Researcher: The target is the FCP1 homology domain-containing protein from Candidatus Campbellbacteria: MNTKLLLSIREQIEKSKVKRNKYVIAFDLDETLWDFVPMDSDEEPKPIWDNIAVVNELFKDDSLAIVLYTSRRVEDFFETTSLLEKYGVKYHSLQFGKMKFDVLVDDKSVNPTA

The starting antibody Fv, numbered sequentially along each chain (H: heavy, L: light, target residues unprefixed): VH: EVQLVQSGAEVKKPGESLRISCKGSGYNVTSYYITWVRQMPGKGLEWMGRIKPKDSYTNYSPSFQGHVTISADKSISTAYLQWSSLKASDTAMYYCARLRLKKPPAFDYWGQGTLVTVSS VL: DIQMTQSPSSLSASVGDRVTITCRASQSLIFGVNWYQQKPGKAPKLLIYAASTLQSGVPSRFSGSGSGTDFTLTISSLQPEDFATYYCQQFYTPYDTTFGQGTKVEIK

Modeller: Every structure and binding effect here is a computed prediction, not an experimental finding.

Researcher: Does H:Tyr33Asp make the antibody bind better?

Modeller: No, predicted binding is far worse. This CDR-H1 tyrosine only grazes Glu44, Ser82 and Lys86, and the mutant has no reliable placement on the target. Losing the ring and adding an acid near Glu44 may both hurt.

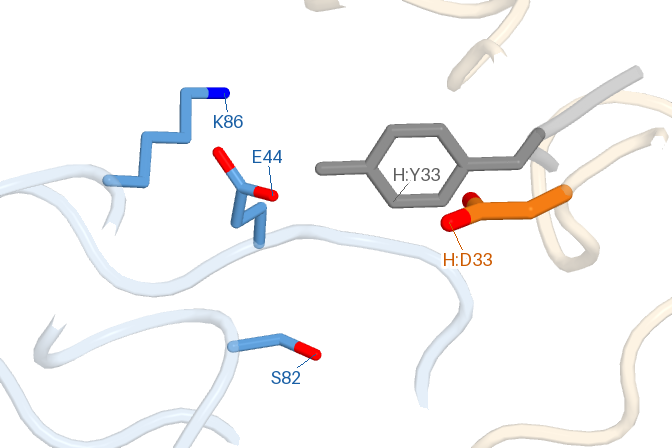
H:Tyr33Asp beside Glu44, Ser82 and Lys86, with the old side chain gray, the new one orange and target residues blue. Here and below, any dashes link polar atoms that lie close in one sampled model; the text counts only contacts that most of the models share.

Researcher: Would one expect H:Ser31His to bind less well than the incumbent?

Modeller: No, comparable binding is expected. In CDR-H1, histidine keeps serine's contact with Asp42 and adds a hydrogen bond to Glu43. Losses elsewhere, including L:Tyr95's hydrogen bonding to Ser82, may offset that. Serine stays.

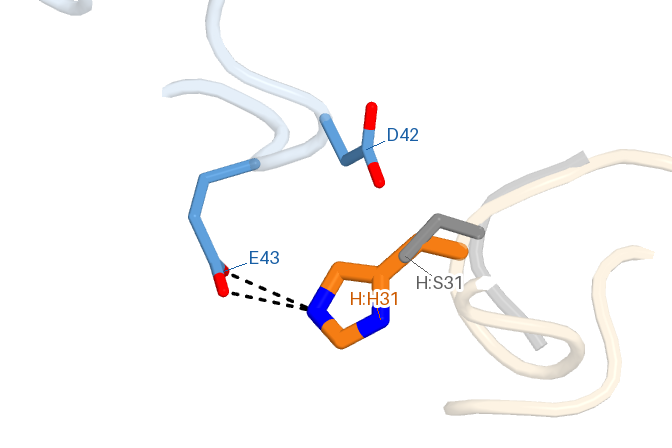
H:Ser31His with target Asp42 and Glu43.

Researcher: H:Tyr57Asp: gain, loss or wash?

Modeller: A large predicted loss. The CDR-H2 tyrosine rests against Lys86. Aspartate could in principle pair with that lysine, but no dependable complex emerges, suggesting that charge cannot replace the ring's surface.

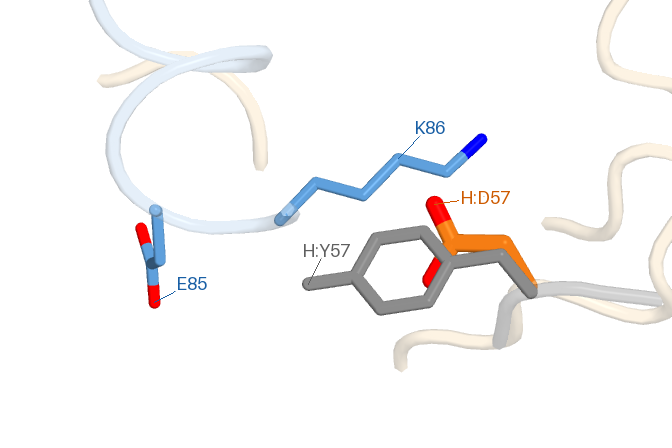
H:Tyr57Asp with target Glu85 and Lys86.

Researcher: Does L:Phe91Asp improve binding?

Modeller: No, modelled binding drops sharply, leaving the docking uncertain. This CDR-L3 phenylalanine lies against Phe78 on a target helix, and a carboxylate is probably costly to bury there.

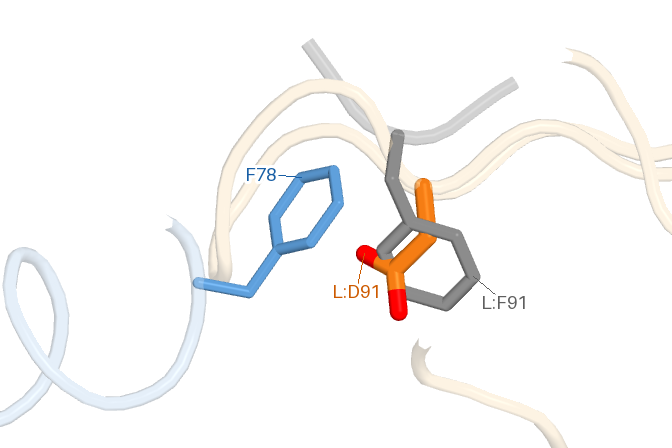
L:Phe91Asp with target Phe78.

Researcher: Should we expect weaker binding from H:Tyr57Val?

Modeller: Yes, much weaker binding is expected, with no trustworthy arrangement. Valine is hydrophobic, but may be too short to cover Lys86 as tyrosine does.

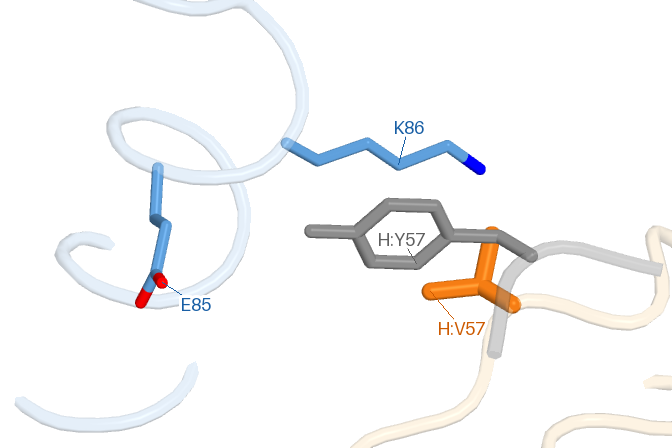
H:Tyr57Val with target Glu85 and Lys86.

Researcher: Is H:Lys103Gly a gain, a loss or a wash?

Modeller: A predicted gain, making it the incumbent. The CDR-H3 lysine's salt bridge to Glu75 gives way to a hydrogen bond from the glycine backbone to Asp76. L:Ile30 now reaches Phe77 and L:Phe31 meets Glu75, though contacts with Val74, Glu79 and Thr81 are lost. Glycine may let the loop settle in a way worth more than the charge pair.

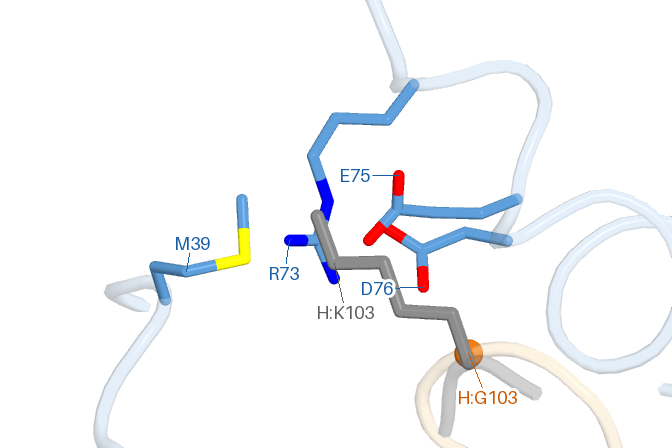
H:Lys103Gly with target Met39, Arg73, Glu75 and Asp76.

Researcher: Does H:Tyr57Gln give tighter binding?

Modeller: No, it is predicted to bind far worse and finds no convincing position. Glutamine is longer than valine and neutral, unlike aspartate, yet fares similarly. I infer that Lys86 favors a broad aromatic face.

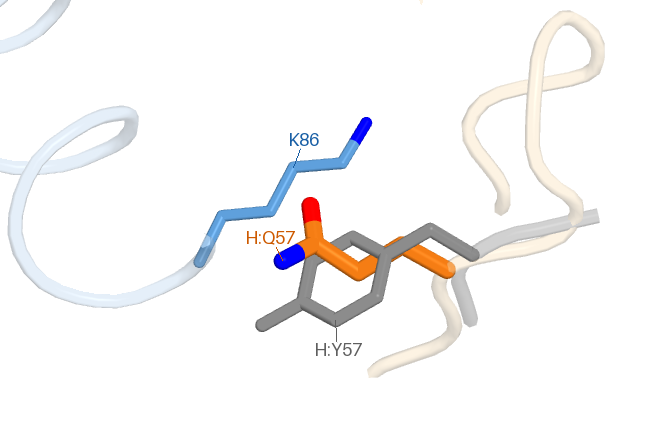
H:Tyr57Gln laid onto the earlier design's pose, with target Lys86.

Researcher: Would you anticipate H:Asp55Gln falling below the incumbent?

Modeller: Yes, far below in predicted binding, with no reliable complex. This CDR-H2 aspartate forms a salt bridge with Lys86 while sitting near the like-charged Glu44. Glutamine would remove both attraction and repulsion, and the attraction seems to matter more.

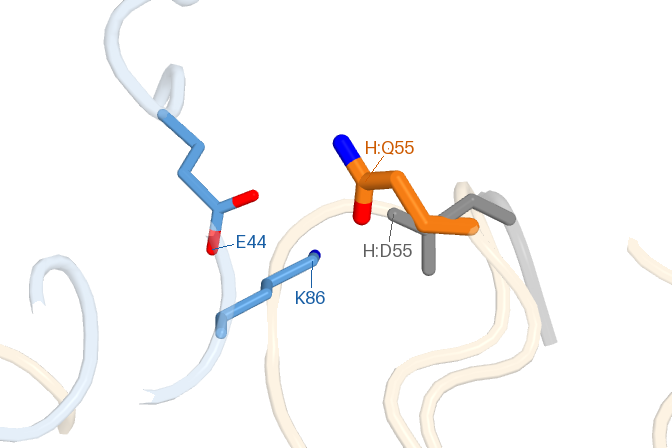
H:Asp55Gln laid onto the earlier design's pose, with target Glu44 and Lys86.

Researcher: Gain, loss or wash for H:Tyr33Trp?

Modeller: A large computed loss, and its placement is unresolved. Tyrosine's faint target contacts don't explain this. Perhaps it supports neighboring loops in a space too tight for tryptophan.

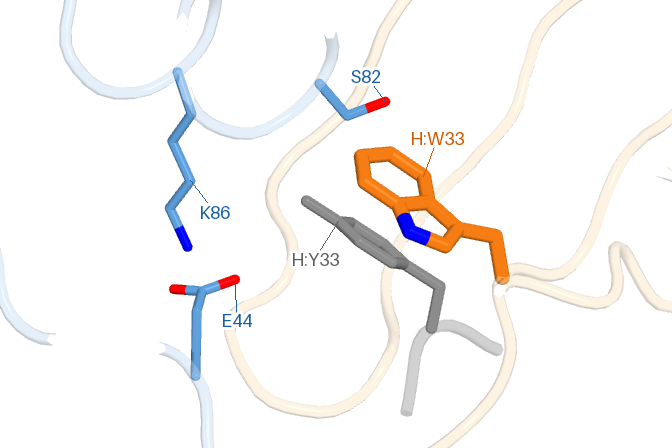
H:Tyr33Trp with target Glu44, Ser82 and Lys86.

Researcher: Does H:Lys102Leu strengthen binding?

Modeller: No, predicted binding is much worse, without a credible docking. This CDR-H3 lysine donates a hydrogen bond to the backbone of Ser41, in an acidic target loop. Leucine's side chain offers neither a donor nor a positive charge, which probably explains the drop.

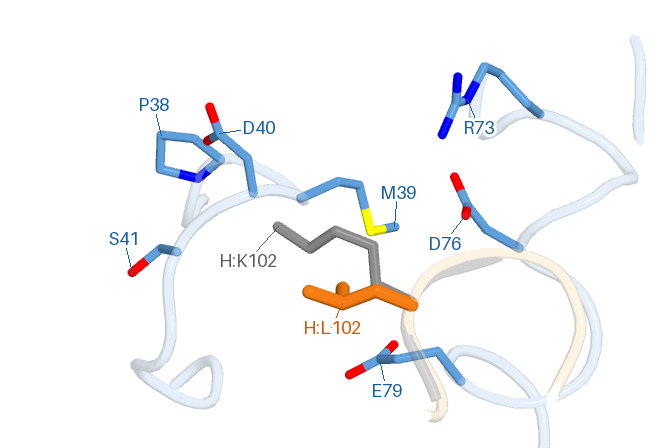
H:Lys102Leu with target residues including Met39, Asp40, Ser41 and Glu79.

Researcher: Would one expect L:Phe31Leu to bind less well?

Modeller: No, better binding is expected, and it joins H:Lys103Gly in the incumbent. In CDR-L1, leucine touches Glu75, Phe77 and Phe78, just as phenylalanine does. Meanwhile H:Asn28 leaves Asp42 and Glu43, and H:Arg50 loses its hydrogen bond to Ser82. The contacts don't account for the gain, though the smaller side chain may fit more comfortably.

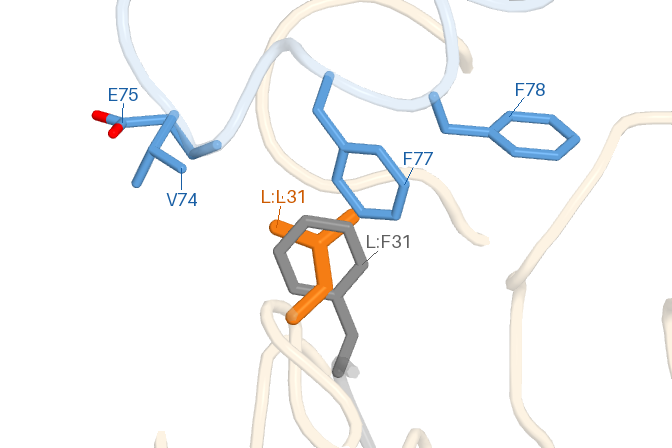
L:Phe31Leu with target Val74, Glu75, Phe77 and Phe78.

Researcher: H:Lys52Tyr: gain, loss or wash?

Modeller: A modelled gain, so it is carried forward too. The CDR-H2 lysine forms a salt bridge with Glu44 but sits close to Lys86. Tyrosine leans against Glu44 instead, and H:Arg50 recovers its hydrogen bond to Ser82. Relief of the repulsion plausibly outweighs the lost bridge.

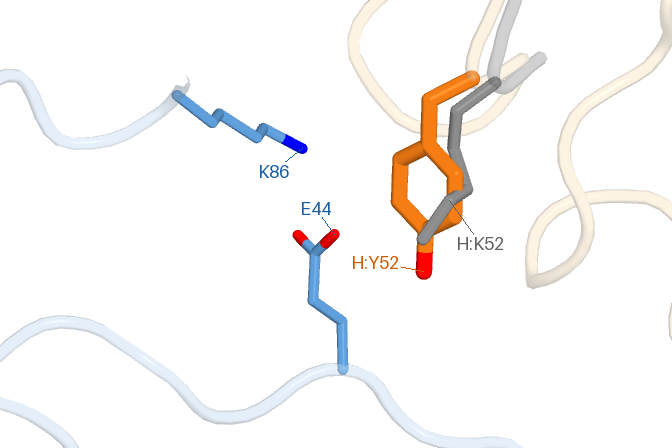
H:Lys52Tyr with target Glu44 and Lys86.

Researcher: Does H:Tyr33Arg bind better?

Modeller: No, it is predicted to bind worse. Where tyrosine brushes Glu44 and Lys86, arginine bridges to the former but brings positive charge near the latter. Other contacts shuffle: H:Tyr32 loses Asp42 and H:Arg50 loses Ser82, while H:Ser31 and H:Tyr57 gain hydrogen bonds. With aspartate and tryptophan also losing, tyrosine's size and neutrality both seem useful.

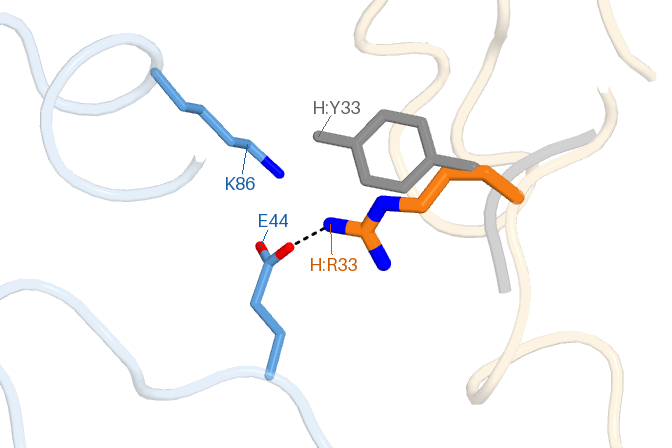
H:Tyr33Arg with target Glu44 and Lys86.

Researcher: Should we anticipate weaker binding from H:Asp55Glu?

Modeller: Yes, weaker binding is predicted. Glutamate keeps the salt bridge to Lys86 and the closeness to Glu44, so the contacts don't explain it. Its extra length and flexibility may be a cost.

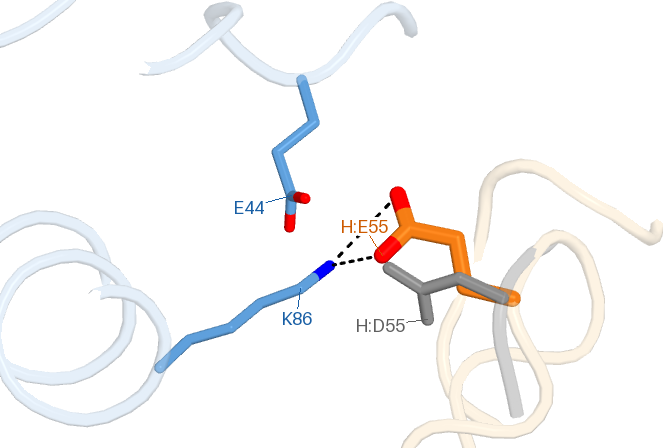
H:Asp55Glu with target Glu44 and Lys86.

Researcher: Is L:Tyr95His a gain, a loss or a wash?

Modeller: A predicted wash. In CDR-L3, tyrosine's packing against Glu85 becomes a hydrogen bond from histidine to the same residue, apparently an even trade. Tyrosine stays.

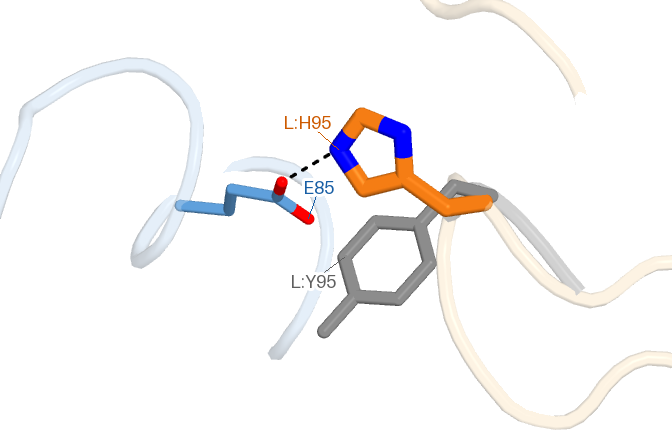
L:Tyr95His with target Glu85.

Researcher: Does H:Tyr52His improve binding?

Modeller: No, computed binding stays about the same, and tyrosine is kept. Histidine only skims Glu44 and Lys86, so close packing against Glu44 seems dispensable. Being mostly uncharged, it probably avoids the repulsion too.

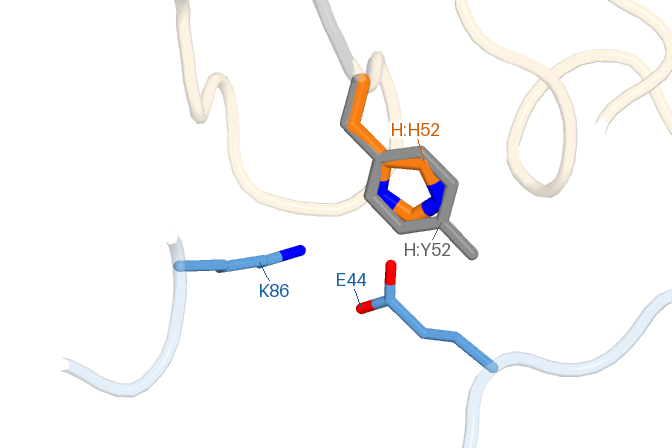
H:Tyr52His with target Glu44 and Lys86.

Researcher: Would one expect H:Tyr52Arg to bind less well than the incumbent?

Modeller: Yes, far weaker binding is expected, with no dependable placement. Arginine gives up the ring against Glu44 and would restore positive charge near Lys86. That fits the apparent preference for tyrosine or histidine over lysine.

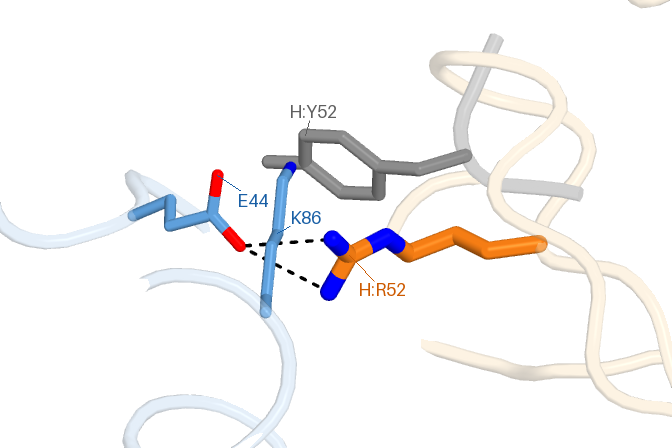
H:Tyr52Arg with target Glu44 and Lys86.

Researcher: Which design is best overall?

Modeller: The one combining H:Lys103Gly, L:Phe31Leu and H:Lys52Tyr. It is predicted to bind far better than the start, with moderate confidence in its interface.

Its sequence is: VH: EVQLVQSGAEVKKPGESLRISCKGSGYNVTSYYITWVRQMPGKGLEWMGRIYPKDSYTNYSPSFQGHVTISADKSISTAYLQWSSLKASDTAMYYCARLRLKGPPAFDYWGQGTLVTVSS VL: DIQMTQSPSSLSASVGDRVTITCRASQSLILGVNWYQQKPGKAPKLLIYAASTLQSGVPSRFSGSGSGTDFTLTISSLQPEDFATYYCQQFYTPYDTTFGQGTKVEIK

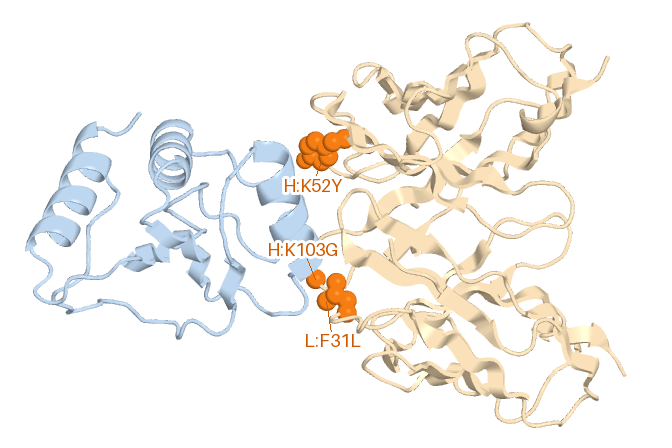
The final complex, with the target pale blue, the binder pale orange and side chains that differ from the start as orange spheres.

Researcher: What does this target want from a binder?

Modeller: The predictions favor hydrophobic cover for Phe77 and Phe78, supplied by L:Ile30, L:Leu31, L:Phe91, H:Leu101 and H:Pro105. Leucine is preferred to phenylalanine at L:31, and aspartate should be kept out of L:91.

Along the acidic loops, they favor lysine at H:102, donating to the target backbone, and glycine at H:103, whose backbone reaches Asp76. H:Tyr32 meets Asp42 and H:Lys54 pairs with Glu43, though neither is varied here.

Around Glu44 and Lys86, they favor tyrosine at H:33 and H:57, the short acid at H:55, and tyrosine or histidine at H:52. H:31 and L:95 also tolerate histidine. Avoid trading away the tyrosines at H:33 and H:57, or placing a positive charge to reach Glu44 where it also approaches Lys86.